Mutating a nanobody against a VapC family toxin

The target is a type II toxin-antitoxin system VapC family toxin from Cyanophyceae, possibly just one domain of it: MTQTRLFLDTNVLVYAHDASSQHHDTSAALLSAIFAREFSGVIAEQNLFELYRILTNPIAMKNKPLTAEEAKALIETVYLGGVFQVVYLTQPILHQAFSLAVQRNIIVAGAINIGSRQVV

The starting binder is a nanobody: QVQLQESGGGLVQAGGSLRLSCAASGSISSIPLMGWYRQAPGKQREFVAISFLKFPLEAGSVKGRFTISRDNAKNTVYLQMNSLEPEDTAVYYCNVLEDKQDYWGQGTQVTVSA

A model of the two together, with the target as the first chain:
């Protein structure tokens, strides 16, 4: 495990799958580098739930959402398929996330992302 | 379960074009992750391109010259290779990633002469 780790936020994942985004090229290049094994891709379990929600949301996807089956296939094949390291929600991450939410007065979702990175 | 049939390799002069194809059969989900890797003699296998749903992803070293596409009805992925250079010479392998399992084709030789 000598490769540089690249932690991906949900927005990067959404942009990589949305060709109309102004951030698409940059986000797609990050995924390409991970598949090229230039970086080790790391994502939190929560990012996958957020990705599913956004990709199936008609408002977020400009009335062109993925079907539930398409979003499931995307997550299971691309992100749970073995190329990415998935950081799962654990009790230590929860403790860190709630402590950070209190200390920094931020919402729990943001604190969970920070806590997941600290444990890994 | 997954069988891969590659075709389209061969000998071509620098600047030329080739189109590789790979048909997948067997126990495949309706939307598999399919792609191409290549291995030159004495080197490690390297990523060339993948396709998922309608979204291609090509390695930076071939971006703009190689284009991946797919025909979902046939579970077939294509690699259009333009502006070929001698450093593109390699055995090209079709890849399917299904349920955390990599499936590989036999490989097809692409040779680009000066």
């Amino acid at each position: 495990m000598t490769q540089t780790r690249l932690f991906l936020d949900t927005n990067v994942l959404v942009y990589a799958h949305d060709a109309s985004s102004q951030h698409h090229d940059t986000s797609a290049a990050l995924l390409s580098a991970i598949f090229a094994r230039e970086f080790s891709g790391v994502i939190a379990e929560q990012n996958l739930f957020e990705l599913y929600r956004i990709l199936t949301n008609p408002i977020a996807m400009k009335n062109k959402p993925l079907t539930a089956e398409e979003a499931k296939a995307l997550i299971e094949t691309v992100y749970l398929g073995g190329v990415f390291q998935v950081v799962y929600l654990t009790q230590p991450i929860l403790h860190q996330a709630f402590s950070l939410a209190v200390q920094r007065n931020i919402i729990v979702a943001g604190a969970i992302n920070i806590g997941s990175r600290q444990v890994v | 379960q997954v069988q891969l049939q590659e075709s389209g390799g061969g000998l071509v002069q620098a600047g030329g074009s080739l189109r590789l194809s790979c048909a997948a059969s067997g126990s495949i989900s309706s939307i598999p992750l399919m792609g191409w890797y290549r291995q030159a003699p004495g080197k490690q296998r390297e990523f060339v391109a993948i396709s998922f749903l309608k979204f291609p992803l090509e390695a930076g070293s071939v971006k703009g010259r190689f284009t991946i596409s797919r025909d979902n009805a046939k579970n077939t992925v294509y690699l259009q290779m333009n502006s070929l250079e001698p450093e593109d010479t390699a055995v090209y392998y079709c890849n399917v990633l299904e349920d955390k399992q990599d499936y590989w084709g036999q490989g097809t030789q692409v040779t680009v002469s000066a």

The site is largely helical, including target residues H17, A28 to A36 and A73 to G81, and the binder meets it mainly through CDR2, with help from CDR3 and the framework. Numbering runs sequentially along each chain, without an antibody numbering scheme. All structures and changes in binding here are computed, and none has been measured. Each variant mutates the incumbent, the best binder so far, and is compared with it.

What does I50L/L57A/A59G/L97E do? Binder I50 rests on target F35, L57 covers target A28, L31, S32 and F35, A59 grazes target S32, and L97 meets target G81. Predicted affinity is far lower, and no reliable complex emerges. Stripping L57 from its largely hydrophobic patch is a plausible cause, though four simultaneous mutations leave that uncertain.

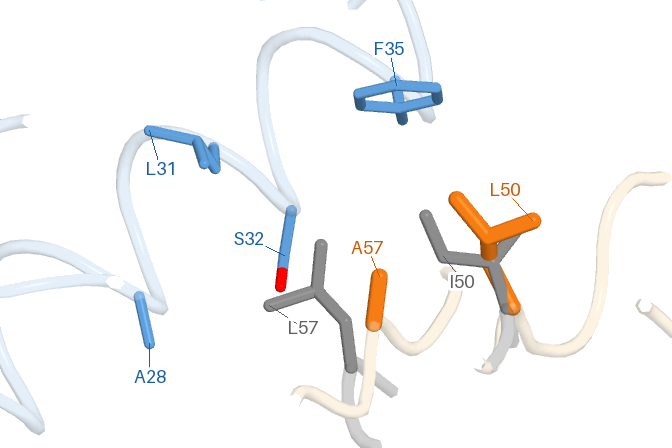
L57A and I50L near target A28, L31, S32 and F35, with old side chains gray, new ones orange and target residues blue. In every panel, a dashed line is a polar contact in that particular model; the discussion ignores those that don't recur across predictions.

How does F55H/K100T fare? Binder F55 leans on target H17, and K100 on target G81. The pair is predicted to diminish binding sharply. The binder cannot be placed with confidence, so we can only suspect that 55 needs a nonpolar side chain, or 100 a longer one.

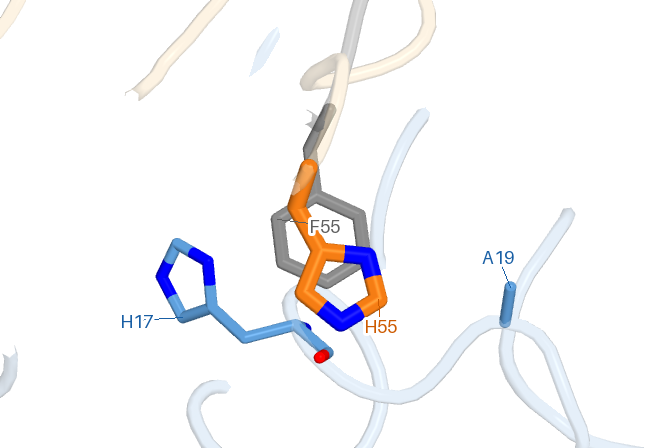
F55H near target H17 and A19.

What about two tyrosines, F52Y/L97Y? Binder F52 lies against target A73, L74, T77 and V78, while L97 touches target G81. This variant is expected to be a weaker binder. Its pose is uncertain, but both side chains grow, which may crowd the interface.

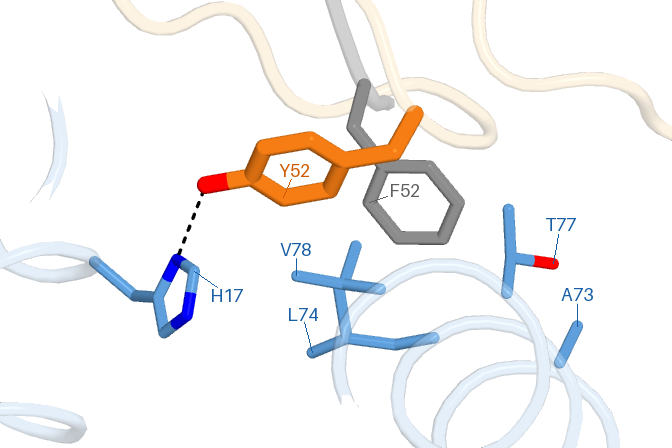
F52Y near target H17, A73, L74, T77 and V78.

Does D99N/Q101R matter? Neither of these CDR3 residues holds a steady contact with the target. The pair is predicted to be harmless, with no gain either. The replacements also stay clear, which probably explains why the added positive charge counts for little.

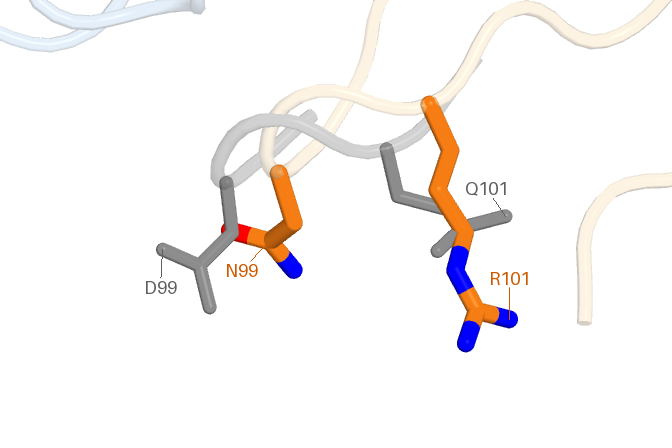
Q101R and D99N, with no target residue close enough to draw.

What follows from I31F/F52H? Binder I31 brushes target A73 and T77, and F52 sits on the same helix. Predicted affinity is higher, making this the incumbent. F31 still makes only light contact, while H52 keeps the four neighbors of F52 and adds a hydrogen bond to target T77. A smaller, more polar side chain may suit 52, though its effect is not isolated.

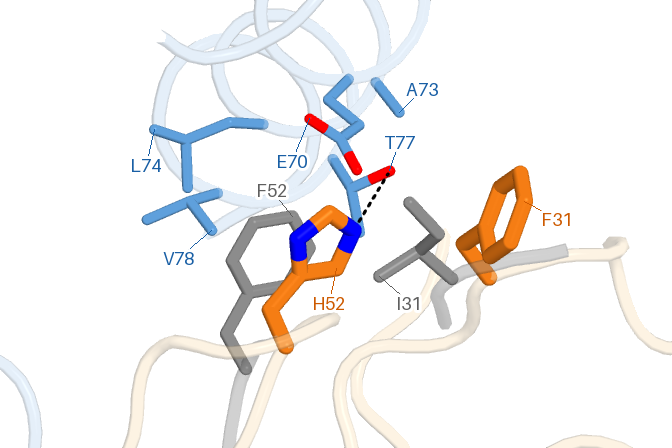
F52H and I31F near target E70, A73, L74, T77 and V78.

How does the binder respond to L33A/D99L? Its L33, in CDR1, presses against target V78, and D99 skims target G81. Predicted binding falls steeply, with no trustworthy pose. Alanine may leave a gap where leucine met valine, although D99L could contribute.

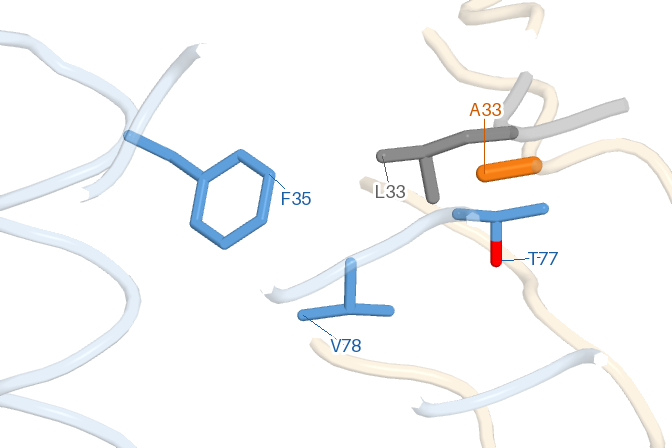
L33A near target F35, T77 and V78.

What happens with K54R/K100R? Binder K54 forms a salt bridge with target E70. K100 hydrogen-bonds to the backbone of target L80 and F84, and both touches target G81 and bonds to it backbone to backbone. The pair is predicted to boost binding and is carried forward. R54 trades the salt bridge for a hydrogen bond to the target K64 backbone, R100 keeps the lysine's contacts, and H52 loses its bond to target T77. Arginine's multiple hydrogen-bond donors may suit these exposed stretches of backbone.

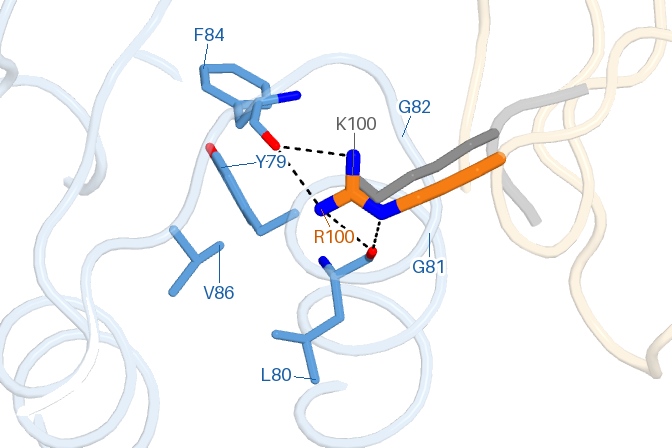
K100R near target L80, G81 and F84.

What if 100 reverts, in D99N/R100K? Binder D99 is at the fringe of target G81, and R100 bonds to target L80, G81 and F84. Predicted affinity is about the same. N99 stays peripheral and K100 loses only the L80 bond. Lysine seems adequate, hinting that K54R supplied more of the previous gain.

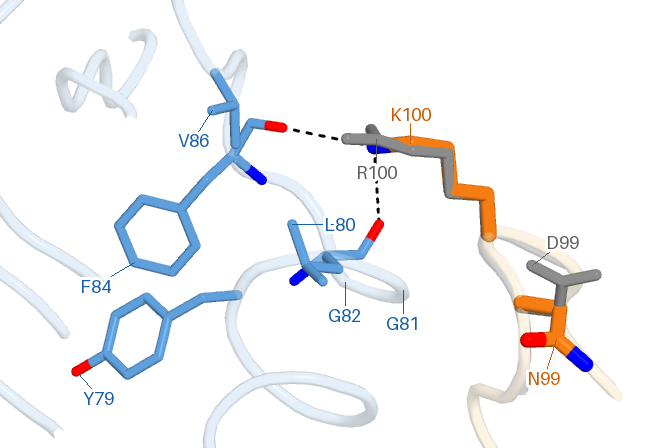
R100K and D99N near target L80, G81 and F84.

How about L53I/R100W? Binder L53 contacts target E70 and L74, while R100 holds the target backbone around G81. The combination is predicted to be harmful. I53 loses target L74, W100 lies against target E76 and L80 without the hydrogen bonds, and binder residues 33, 52 and 55 each shed a contact. The bulky ring probably cannot reproduce arginine's polar grip.

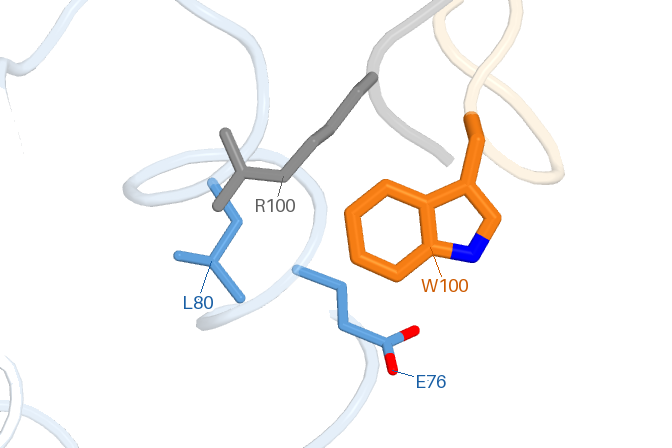
R100W near target E76 and L80, with the old binder laid onto the new pose.

What does F55L/R100H bring? Binder F55 touches target H17, L66 and L74, and R100 has its three backbone partners. No real change in binding is predicted. L55 contacts target H17 and V78, H100 keeps the bond to target L80 and contact with G81, and R54 gains contact and a backbone hydrogen bond with target H17. Gains and losses may cancel.

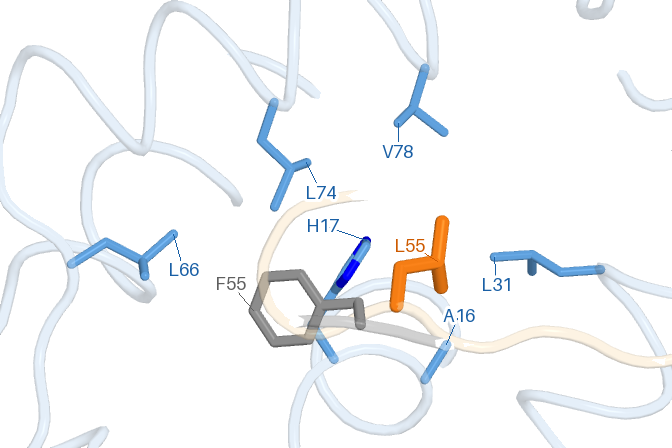
F55L near target H17, L66, L74 and V78.

Where does L33A/L97Y lead? Binder L33 now touches target F35 and V78, and L97 touches target G82. The variant is expected to be a much weaker binder. A33 reaches only target T77, Y97 moves to target T77 and G81, and binder F47 and I50 lose target S32 and F35, respectively. Both variants containing L33A fare very poorly, suggesting that leucine supports the hydrophobic center.

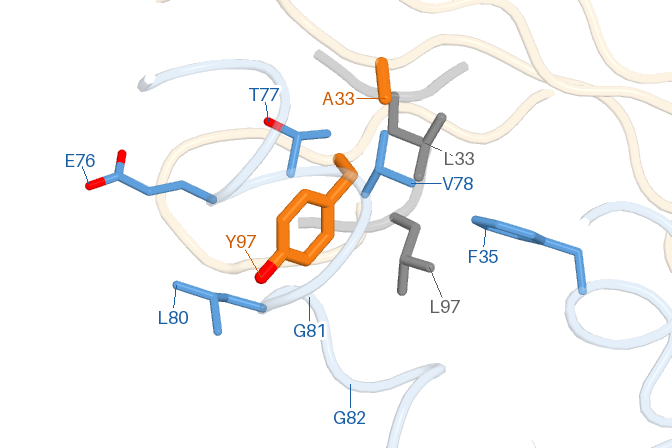
L97Y and L33A near target F35, T77, V78, G81 and G82.

And F55L/E58Y? Binder F55 sits by target H17, L66 and L74, and E58 bonds to target S32 through its own backbone. Predicted affinity holds level. L55 and R54 again engage target H17, while H52 loses target A73. Y58 retains the S32 bond, which needs no particular side chain.

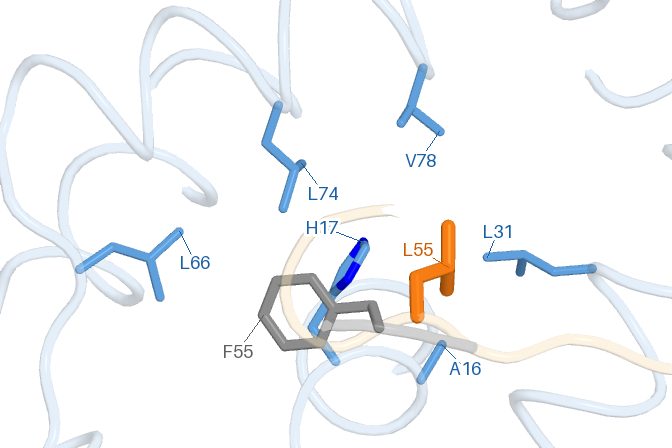
F55L near target H17, L66, L74 and V78.

What comes of F55I/L97F/E98L/D99E? Binder F55 has the same three neighbors, L97 meets target G82, and E98 and D99 graze target G81. The set is predicted to be harmless but no help. I55 keeps only target H17, F97 touches target T77 and G81, residues 98 and 99 lose contact, and H52 loses target T77. Position 55 apparently accepts several hydrophobic shapes.

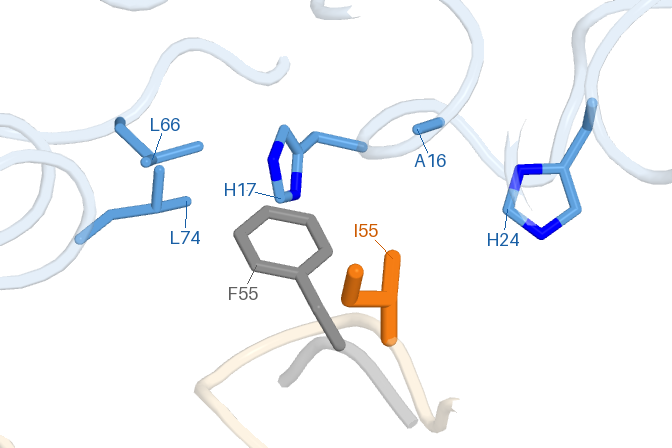
F55I near target H17, L66 and L74.

What is the effect of F31W/L57V? Binder F31 lies on target E69 and A73, and L57 spans target A28, L31, S32 and F35. Binding is predicted to diminish greatly. W31 adds target E70, but V57 loses target A28 and F35, and L33 loses target V78. As with L57A, a shorter side chain probably underfills the patch, though tryptophan may share the blame.

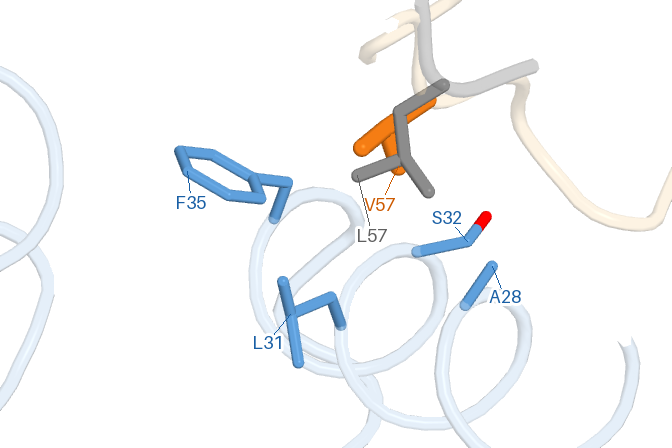
L57V near target A28, L31, S32 and F35.

How does L53A/D99Y compare? Binder L53 rests against target E70 and L74, while D99 just reaches target G81. Predicted affinity is lower. A53 loses its contacts, and L33 and H52 both lose target V78. New contacts, Y99 with target E76 and an R54 salt bridge with target E70, apparently cannot repay the lost packing.

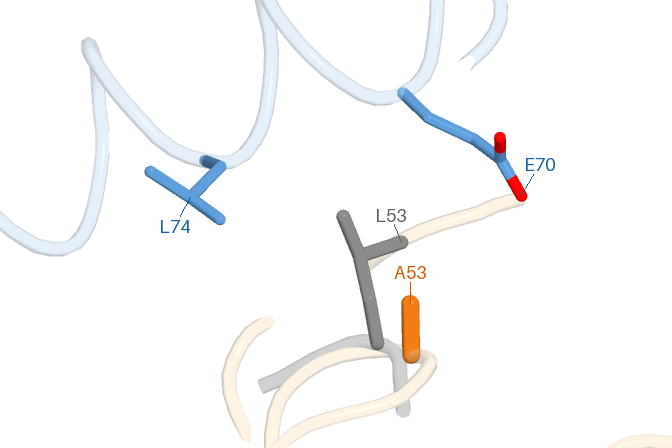
L53A near target E70 and L74.

What about F31L/P32A/E58D/R100I? Binder F31 touches target E69 and A73, P32 brushes target T77, E58 bonds to target S32, and R100 bonds around target G81. A weaker binder is expected. L31 adds target E70 and D58 keeps its bond, but A32 and I100 lose contact. H52 loses target T77 and V78, and D99 nears the like-charged target E76. Isoleucine's inability to donate side-chain hydrogen bonds is one likely cost.

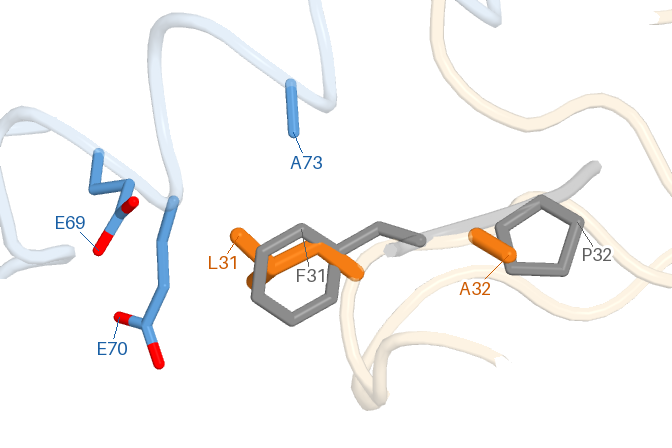
F31L and P32A near target E69, E70 and A73.

Does S30R/E58Y change things? Binder S30 has no lasting target contact, and E58 has its backbone bond to target S32. The pair is predicted to be helpful and becomes the incumbent. R30 forms a salt bridge with target E69, and Y58 keeps the bond. Since E58Y earlier appeared in a neutral variant, the new charge pair is the likelier explanation.

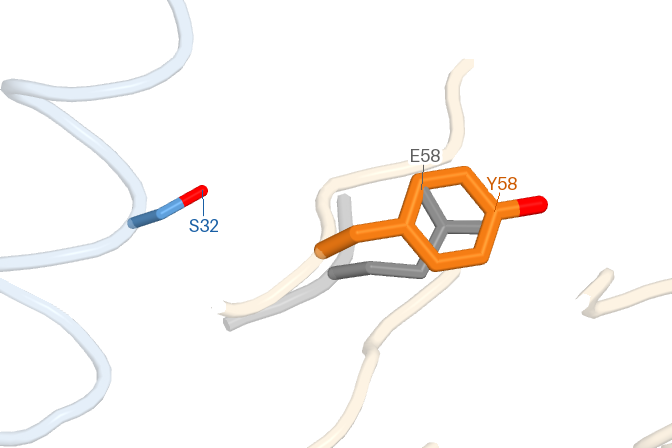
E58Y near target S32.

What does H52S/F55L/P56I/D99N do? Binder H52 contacts target A73, L74, T77 and V78, and F55 contacts target H17, L66 and L74. P56 has no steady partner, and D99 skims target G81. Predicted affinity is higher, and all four mutations are kept. S52 only grazes target T77 and V78, L55 meets target H17 and V78, and I56 and N99 add no contacts. R54 gains target L66 and a backbone bond to H17, and L57 gains contact with target S32, while F31 loses target E69 and L53 loses target L74. CDR2 may settle more comfortably, but the contacts do not single out a cause.

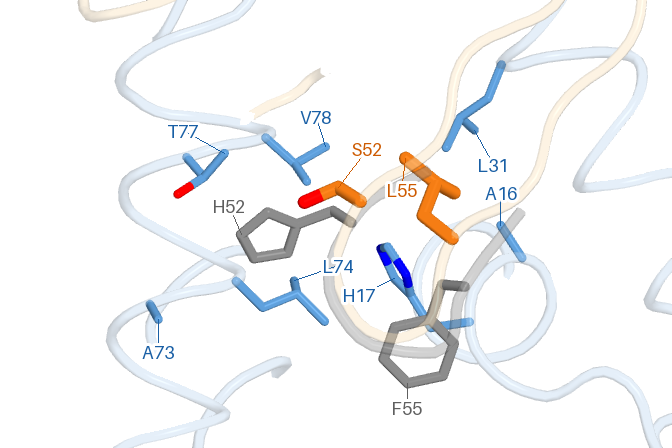
F55L and H52S near target H17, A73, L74, T77 and V78.

This variant is the best overall, predicted to bind far more strongly than the start, with a confidently modelled interface. It carries S30R/I31F/F52S/K54R/F55L/P56I/E58Y/D99N/K100R: QVQLQESGGGLVQAGGSLRLSCAASGSISRFPLMGWYRQAPGKQREFVAISSLRLILYAGSVKGRFTISRDNAKNTVYLQMNSLEPEDTAVYYCNVLENRQDYWGQGTQVTVSA

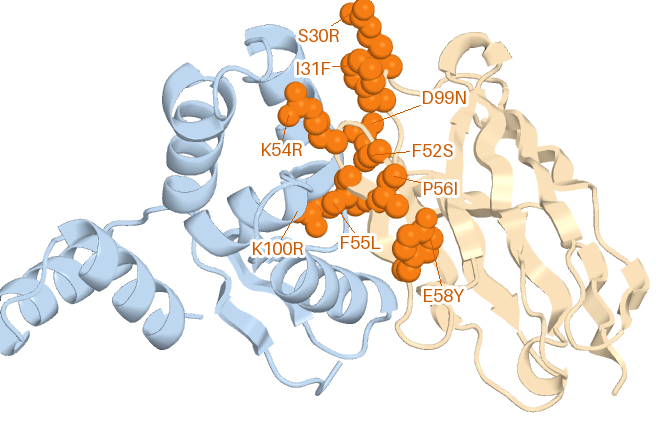
The final complex, with the target pale blue, the binder pale orange and side chains that differ from the start as orange spheres.

For this target, the predictions favor a well-filled hydrophobic center, with binder L33, F47, I50 and L57 around target F35, L33 also reaching target V78, and L57 reaching target A28 and L31. They favor leucine at binder 53, a hydrophobic residue at 55 beside target H17, and a modestly sized polar residue at 52.

Around that center, they favor hydrogen bonds to the target backbone, from arginine at 54 and from arginine, lysine or perhaps histidine at 100. Binder Y37 also bonds to the target F35 backbone, and binder K63 and D102 form salt bridges with target D25 and R37. Arginine at 30 may help, although its bridge to target E69 is not among the final contacts. Positions 58 and 99 look permissive. The predictions argue against shortening 33, 53 or 57 and against tryptophan or isoleucine at 100, bearing in mind that each was tried only alongside other mutations.